Interviewer: The target is the ribonuclease P protein component: MSTQKQQNTPNFKFPTKEKLKSRKLIGELFADGKSVSSYPVKLIYLPCSLQNTPLKVGVSVPKRNFKSAVDRNRIKRLLREGYRLNKHVIFNNIDKDFALLFLYLGKKMPDYAEIEKSVAEVLAKFYKKVNNEERI

The starting nanobody is: EVQLVESGGGLVQPGRSLTLSCAASGFISDTHAMGWYRQAPGKQRELVAAILADLTYYADSVKGRFTISRDNAKNSIYLQMNSLRPEDTALYYCARIDYTEPRTIDVWGQGTQVTVSS

The two are predicted to dock like this:
Amino acid sequence: MSTQKQQNTPNFKFPTKEKLKSRKLIGELFADGKSVSSYPVKLIYLPCSLQNTPLKVGVSVPKRNFKSAVDRNRIKRLLREGYRLNKHVIFNNIDKDFALLFLYLGKKMPDYAEIEKSVAEVLAKFYKKVNNEERI
Amino acid sequence: EVQLVESGGGLVQPGRSLTLSCAASGFISDTHAMGWYRQAPGKQRELVAAILADLTYYADSVKGRFTISRDNAKNSIYLQMNSLRPEDTALYYCARIDYTEPRTIDVWGQGTQVTVSS
Repeated sequence: MSTQKQQNTPNFKFPTKEKLKSRKLIGELFADGKSVSSYPVKLIYLPCSLQNTPLKVGVSVPKRNFKSAVDRNRIKRLLREGYRLNKHVIFNNIDKDFALLFLYLGKKMPDYAEIEKSVAEVLAKFYKKVNNEERI
Repeated sequence: EVQLVESGGGLVQPGRSLTLSCAASGFISDTHAMGWYRQAPGKQRELVAAILADLTYYADSVKGRFTISRDNAKNSIYLQMNSLRPEDTALYYCARIDYTEPRTIDVWGQGTQVTVSS
């Protein structure tokens, strides 16, 4: 496909180098992060400098509506899968590196279709925000 | 409207412990990021601990010595400070961190003084 520039097999992996684990980055995310939302998902984001990846990504589920760790871990897995399958939209198309945190705001157990839609929507909103020169 | 009131500060000797409390008069929940900041004389305010849902953060200077916790029933957050050092001397603030766009004013308490001196 001589006219198709650089569109290779989409990357659907979520390797360790993309996982948000740095205490410093998490602290900066808490202190200076911004957000976009598509209910029931909120995405908190922070521009930063990373070495080997444009993104470091974490997930979080509040205990208020989900007392069971099993239920919270299931929602976390759904969030991670939604990211993995939609990351290609932004991964190679952003100018800066970012820390991202997906937060689940819903009160009921979601299904995958609901989570994937919301993750895709917040990633699209994030992408528009960080590539928009007129975001005042 | 949320108001935050810190308490529990004081003068202590190095190696001792204090517990700071932050009572909120308005709505706070697991979906709000809450933090403890501190400001020493002549320095900028720094985040020392934060909590959002099941995620916690500690600055390197306090990790292993300080513990943040939240009690939703009492609408409060706490900072347990163990093994206090003179460099922990600062005015400590509780804050609710607002991530709205454009980011509006975070909600801050008035602060409680911690002084660690022999």

Where do they meet?

Designer: All structures and outcomes here are computed, with no experimental check. Numbering runs sequentially along each chain. The binder's CDR2 and CDR3 surround target Phe30, CDR2 also reaches target Ser60 and Lys76, and CDR1 lies against the target loop bearing Pro62 and Arg64. Each step edits the reference, the best design so far.

Interviewer: What comes of Thr100 to Asn and Asp106 to Thr, in CDR3?

Designer: The modelled interface improves greatly, and this becomes the reference. Neither old residue holds a steady contact, and afterwards Asn100 only grazes target Ser35. Elsewhere, binder Ile28 and Asp54 gain hydrogen bonds while other contacts disappear, so the cause is unclear.

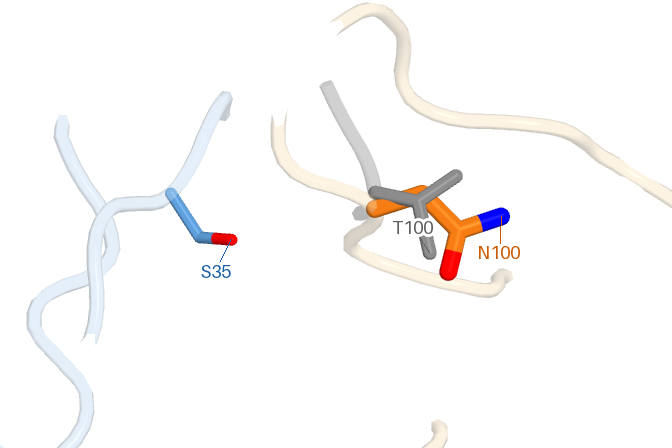
Thr100 to Asn beside target Ser35, with the old side chain gray, the new orange and the target blue. Only one of the repeated predictions is pictured each time, with dashes for its possible hydrogen bonds; some don't hold up in repeat predictions, and the text doesn't count them.

Interviewer: And Asp54 to Trp with Glu101 to Gln?

Designer: Predicted binding is much weaker, and no reliable pose emerges. In CDR2, Asp54 hydrogen-bonds to target Ser60 and pairs with target Lys76, a role a bulky, neutral ring probably cannot fill. Glu101, bonded to the backbone of target Ser37, may also matter.

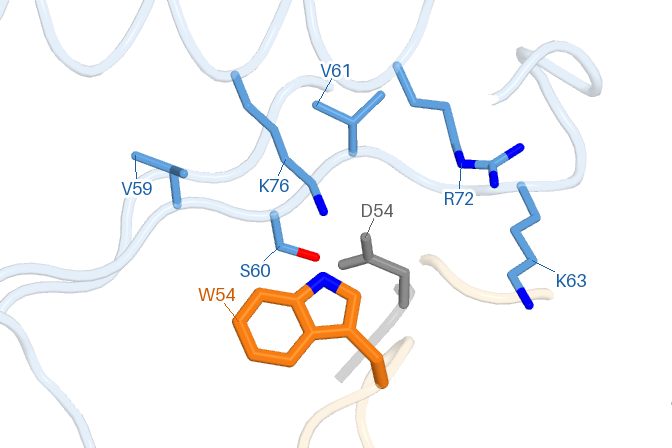
Asp54 to Trp near target Ser60, Arg72 and Lys76.

Interviewer: What about Leu55 to Ser and Tyr57 to Asp?

Designer: They are expected to hurt badly, leaving the binder's placement uncertain. Both original CDR2 residues touch target Phe30, and small polar replacements plausibly leave that greasy patch uncovered.

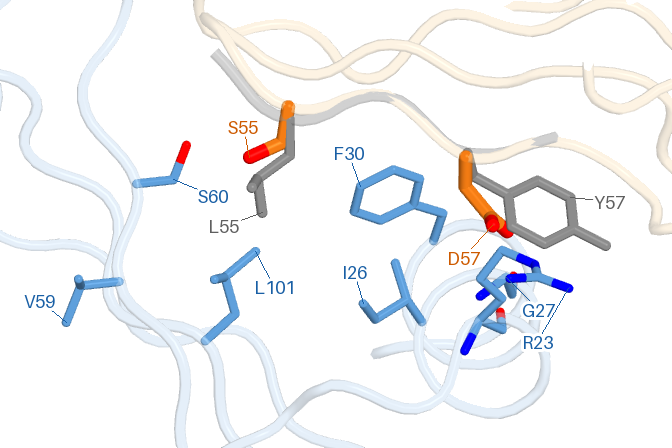
Leu55 to Ser and Tyr57 to Asp, overlaid on the earlier pose, near target Ile26 and Phe30.

Interviewer: Asp30 to Thr with Leu52 to Arg?

Designer: The predicted effect is strongly negative, with no dependable structure. The pair removes CDR1's salt bridge to target Arg64 and puts a charge where leucine meets target Phe30. Either could be responsible.

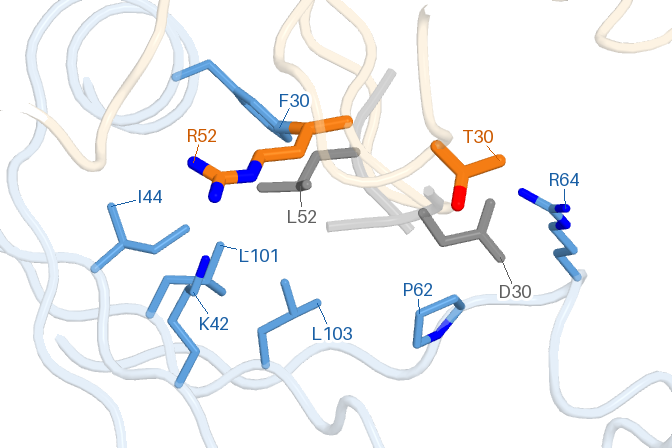
Asp30 to Thr and Leu52 to Arg with target Phe30 and Arg64.

Interviewer: How do Leu55 to Met and Asp98 to Arg fare?

Designer: This variant is predicted to bind more tightly, and both edits carry forward. Methionine keeps leucine's contacts with target Phe30, Ser60 and Leu101 and adds Ile26, so its longer, flexible chain may fit better. Position 98, in CDR3, has no lasting contact either way, though its charge reversal could contribute.

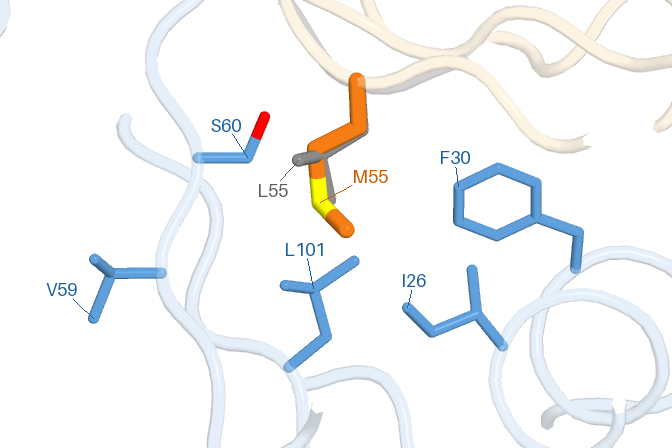
Leu55 to Met among target Ile26, Phe30 and Leu101.

Interviewer: Then Met55 to Tyr with Ile97 to Arg?

Designer: The modelled interface deteriorates sharply. Both new residues hydrogen-bond to the target backbone, but binder Asp54 loses its bond to target Val61 and its contact with target Lys63. The larger side chains may push their neighbours out of place.

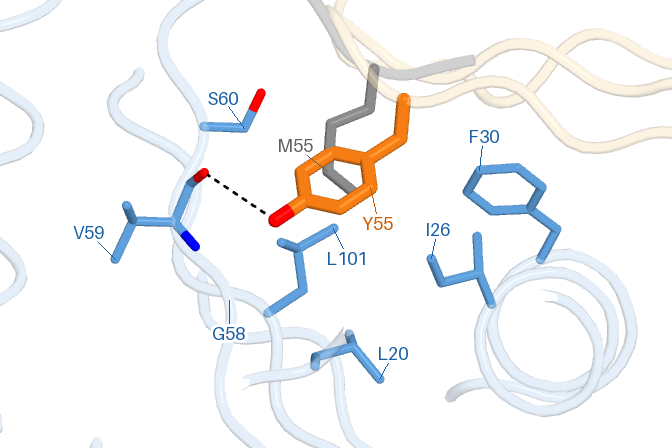
Met55 to Tyr beside target Phe30 and Val59.

Interviewer: Tyr57 to Trp and Tyr99 to Leu?

Designer: Predicted binding is far weaker, and the pose is unresolved. Both tyrosines rest against target Phe30, and Tyr99 also hydrogen-bonds to its backbone. Leucine's side chain cannot make that bond, and tryptophan may crowd the target helix.

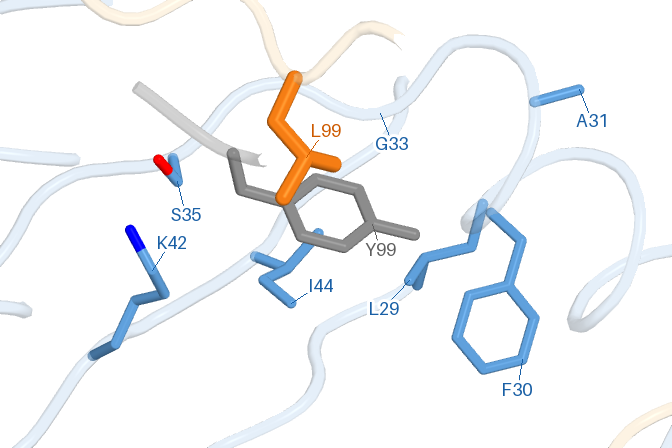
Tyr99 to Leu near target Phe30, Gly33 and Ile44.

Interviewer: What follows from Ala53 to Trp and Ile97 to Met?

Designer: The pair is expected to hurt greatly, and gives no trustworthy pose. Ala53 sits against target Pro62, where tryptophan may lack room. Ile97 only brushes the target, but its edit may share the blame.

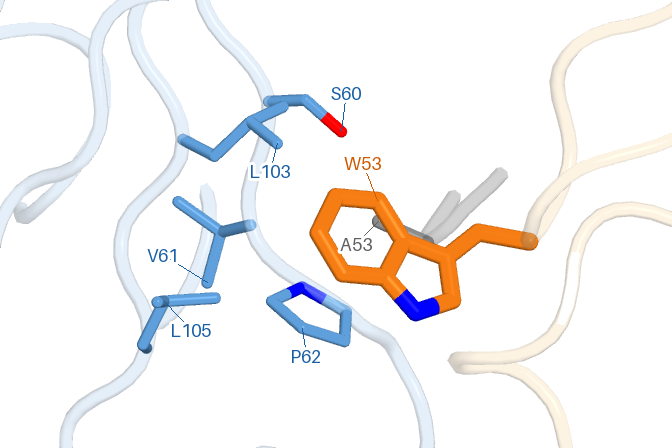
Ala53 to Trp near target Ser60 and Pro62.

Interviewer: And Ile28 to Thr with Leu52 to Met?

Designer: The design is predicted to bind much more weakly, without a settled placement. In the reference, Ile28 skims target Arg64 and Leu52 contacts target Phe30. Leucine's branched shape may matter, but these contacts hardly explain so large a loss.

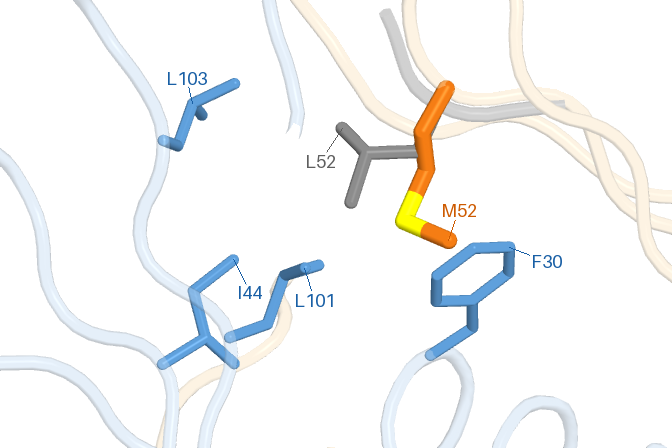
Leu52 to Met, overlaid on the earlier pose, near target Phe30 and Leu103.

Interviewer: What about Thr31 to Asp and Pro102 to Tyr?

Designer: The predicted effect is positive, making this the reference. In CDR1, Asp31 stays against target Leu105 and forms a salt bridge with target Lys42, while Tyr102 lightly touches target Lys34 and Lys129. The charge pairing is a plausible cause, though neither edit appears alone.

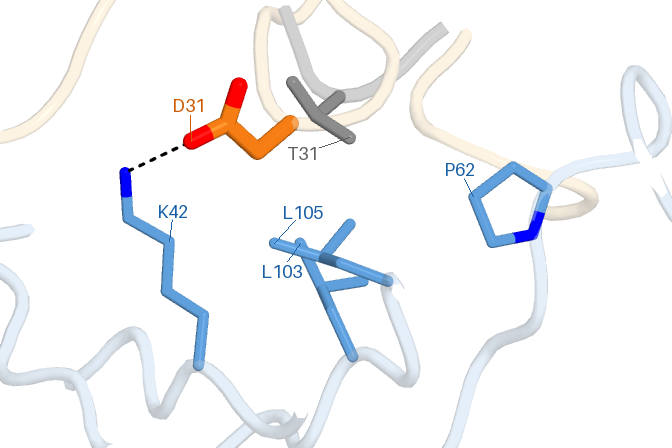
Thr31 to Asp beside target Lys42 and Leu105.

Interviewer: Asp54 to Tyr with Thr104 to Asn?

Designer: The modelled interface deteriorates severely. Tyr54 keeps only a contact with target Lys63, giving up aspartate's hydrogen bonds and its salt bridges to target Arg72 and Lys76. Asn104 also loses threonine's hold on target Ala31 and Asp32.

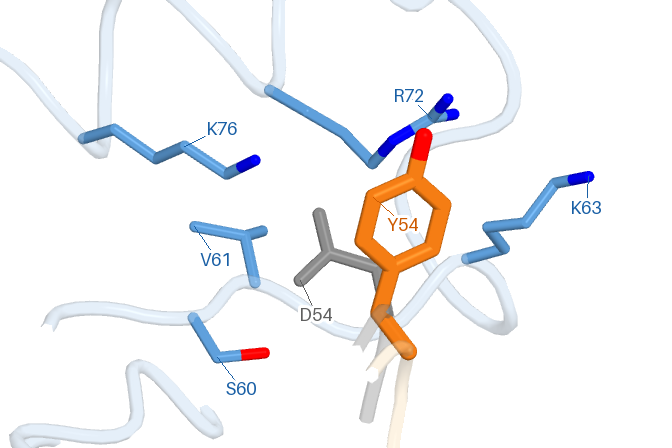
Asp54 to Tyr near target Lys63, Arg72 and Lys76.

Interviewer: How about Leu52 to Asp and Ile97 to Phe?

Designer: Predicted binding is much weaker, with no convincing pose. Leu52 lies against target Phe30 and Leu103, where burying a carboxylate is probably costly. The added bulk of Phe97 could also interfere.

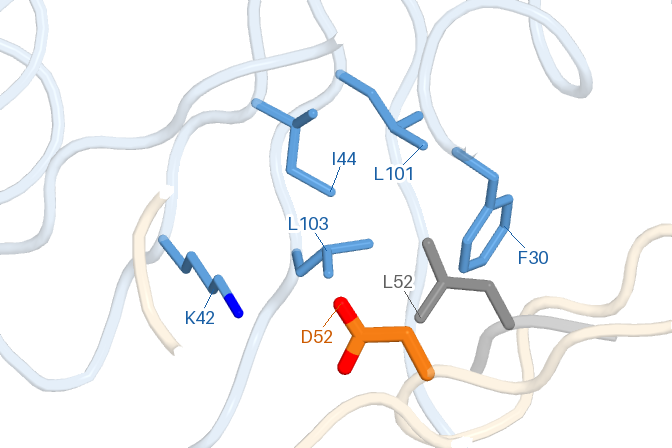
Leu52 to Asp near target Phe30 and Leu103.

Interviewer: Ala53 to Leu together with Tyr99 to Leu?

Designer: The predicted effect is heavily negative. Leu53 reaches target Leu103 and Leu105, but Leu99, despite keeping its backbone hydrogen bonds, loses target Phe30 and Ile44. The new packing apparently does not compensate.

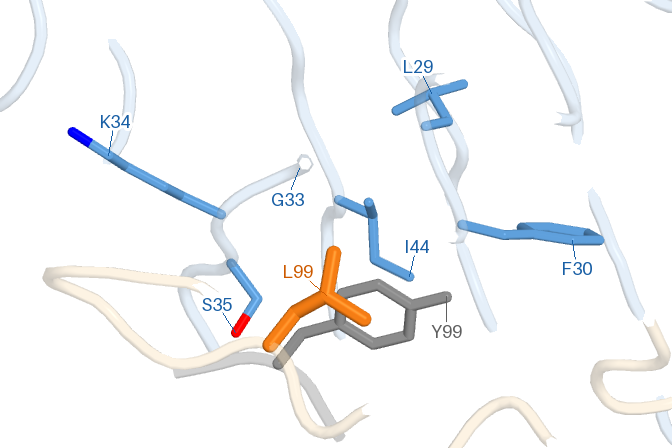
Tyr99 to Leu with target Phe30, Lys34 and Ile44.

Interviewer: And Tyr99 to Ile with Arg103 to Tyr?

Designer: This variant is predicted to bind more weakly. Isoleucine preserves contact with target Phe30 and Ile44 but lacks tyrosine's bond to the Phe30 backbone, which may explain the decline. Binder position 103 makes only glancing contact before and after.

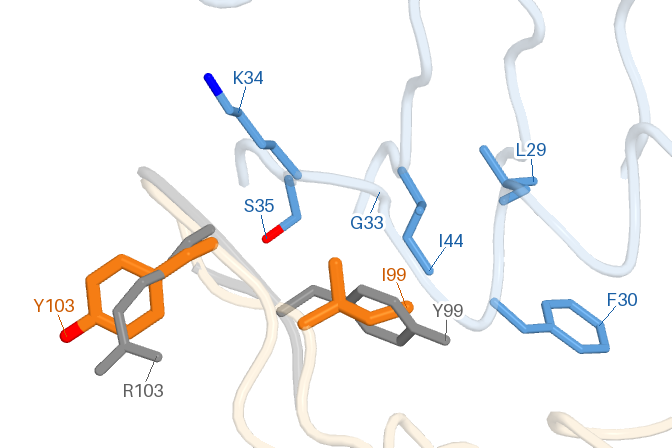
Tyr99 to Ile and Arg103 to Tyr near target Phe30, Gly33 and Lys34.

Interviewer: What about Asp54 to Ser with Tyr99 to Ile?

Designer: They are expected to hurt considerably. Ile99 again lacks the bond to target Phe30. Ser54 hydrogen-bonds to target Ser60, Val61 and Lys76 but cannot form salt bridges. The steeper fall than in the previous step suggests that charge matters here, although the variants also differ at position 103.

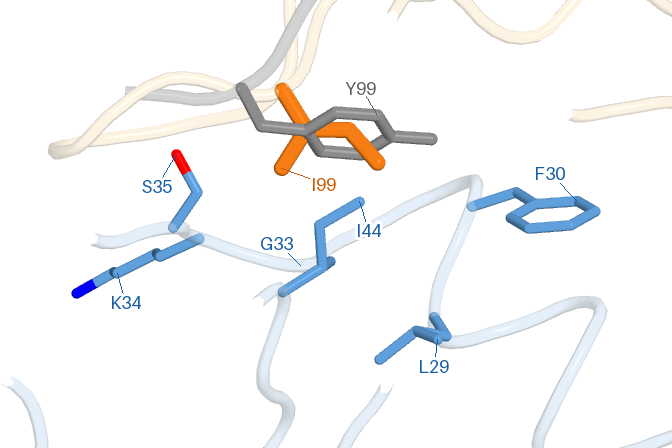
Tyr99 to Ile beside target Phe30 and Ile44.

Interviewer: Which design comes out best?

Designer: The one combining Thr31 to Asp, Leu55 to Met, Asp98 to Arg, Thr100 to Asn, Pro102 to Tyr and Asp106 to Thr. Its interface is modelled confidently, and its predicted binding is far stronger than at the start. Its sequence is: EVQLVESGGGLVQPGRSLTLSCAASGFISDDHAMGWYRQAPGKQRELVAAILADMTYYADSVKGRFTISRDNAKNSIYLQMNSLRPEDTALYYCARIRYNEYRTITVWGQGTQVTVSS

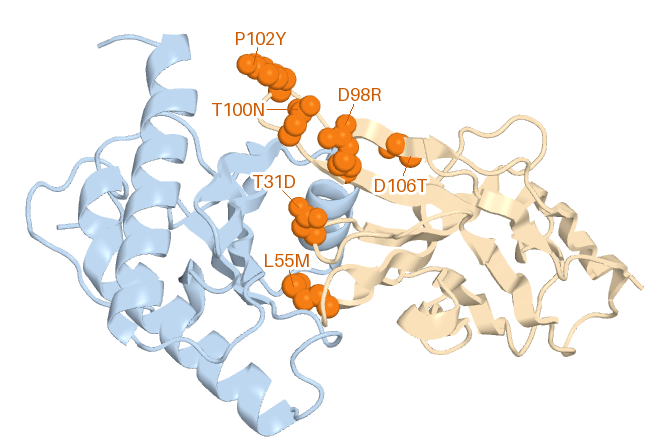
The final complex, with the target pale blue, the binder pale orange and the changed side chains as orange spheres.

Interviewer: So what does this target want from a binder?

Designer: The predictions favor hydrophobic cover for target Phe30, supplied by binder Leu52, Met55, Tyr57 and Tyr99, the last also bonding to its backbone. They favor acids facing the target's basic residues: binder Asp54 toward Arg72 and Lys76, Asp30 toward Arg64, and Asp31 toward Lys42. The best design also keeps Ala53 small and joins the CDR3 backbone to the target strand at Ser35.

They disfavor removing the charge at binder position 54, replacing Tyr99, putting charged or small polar residues on the hydrophobic patch, and adding bulk at 53 or 97. Because the edits come in pairs, each of these single-position preferences remains an inference.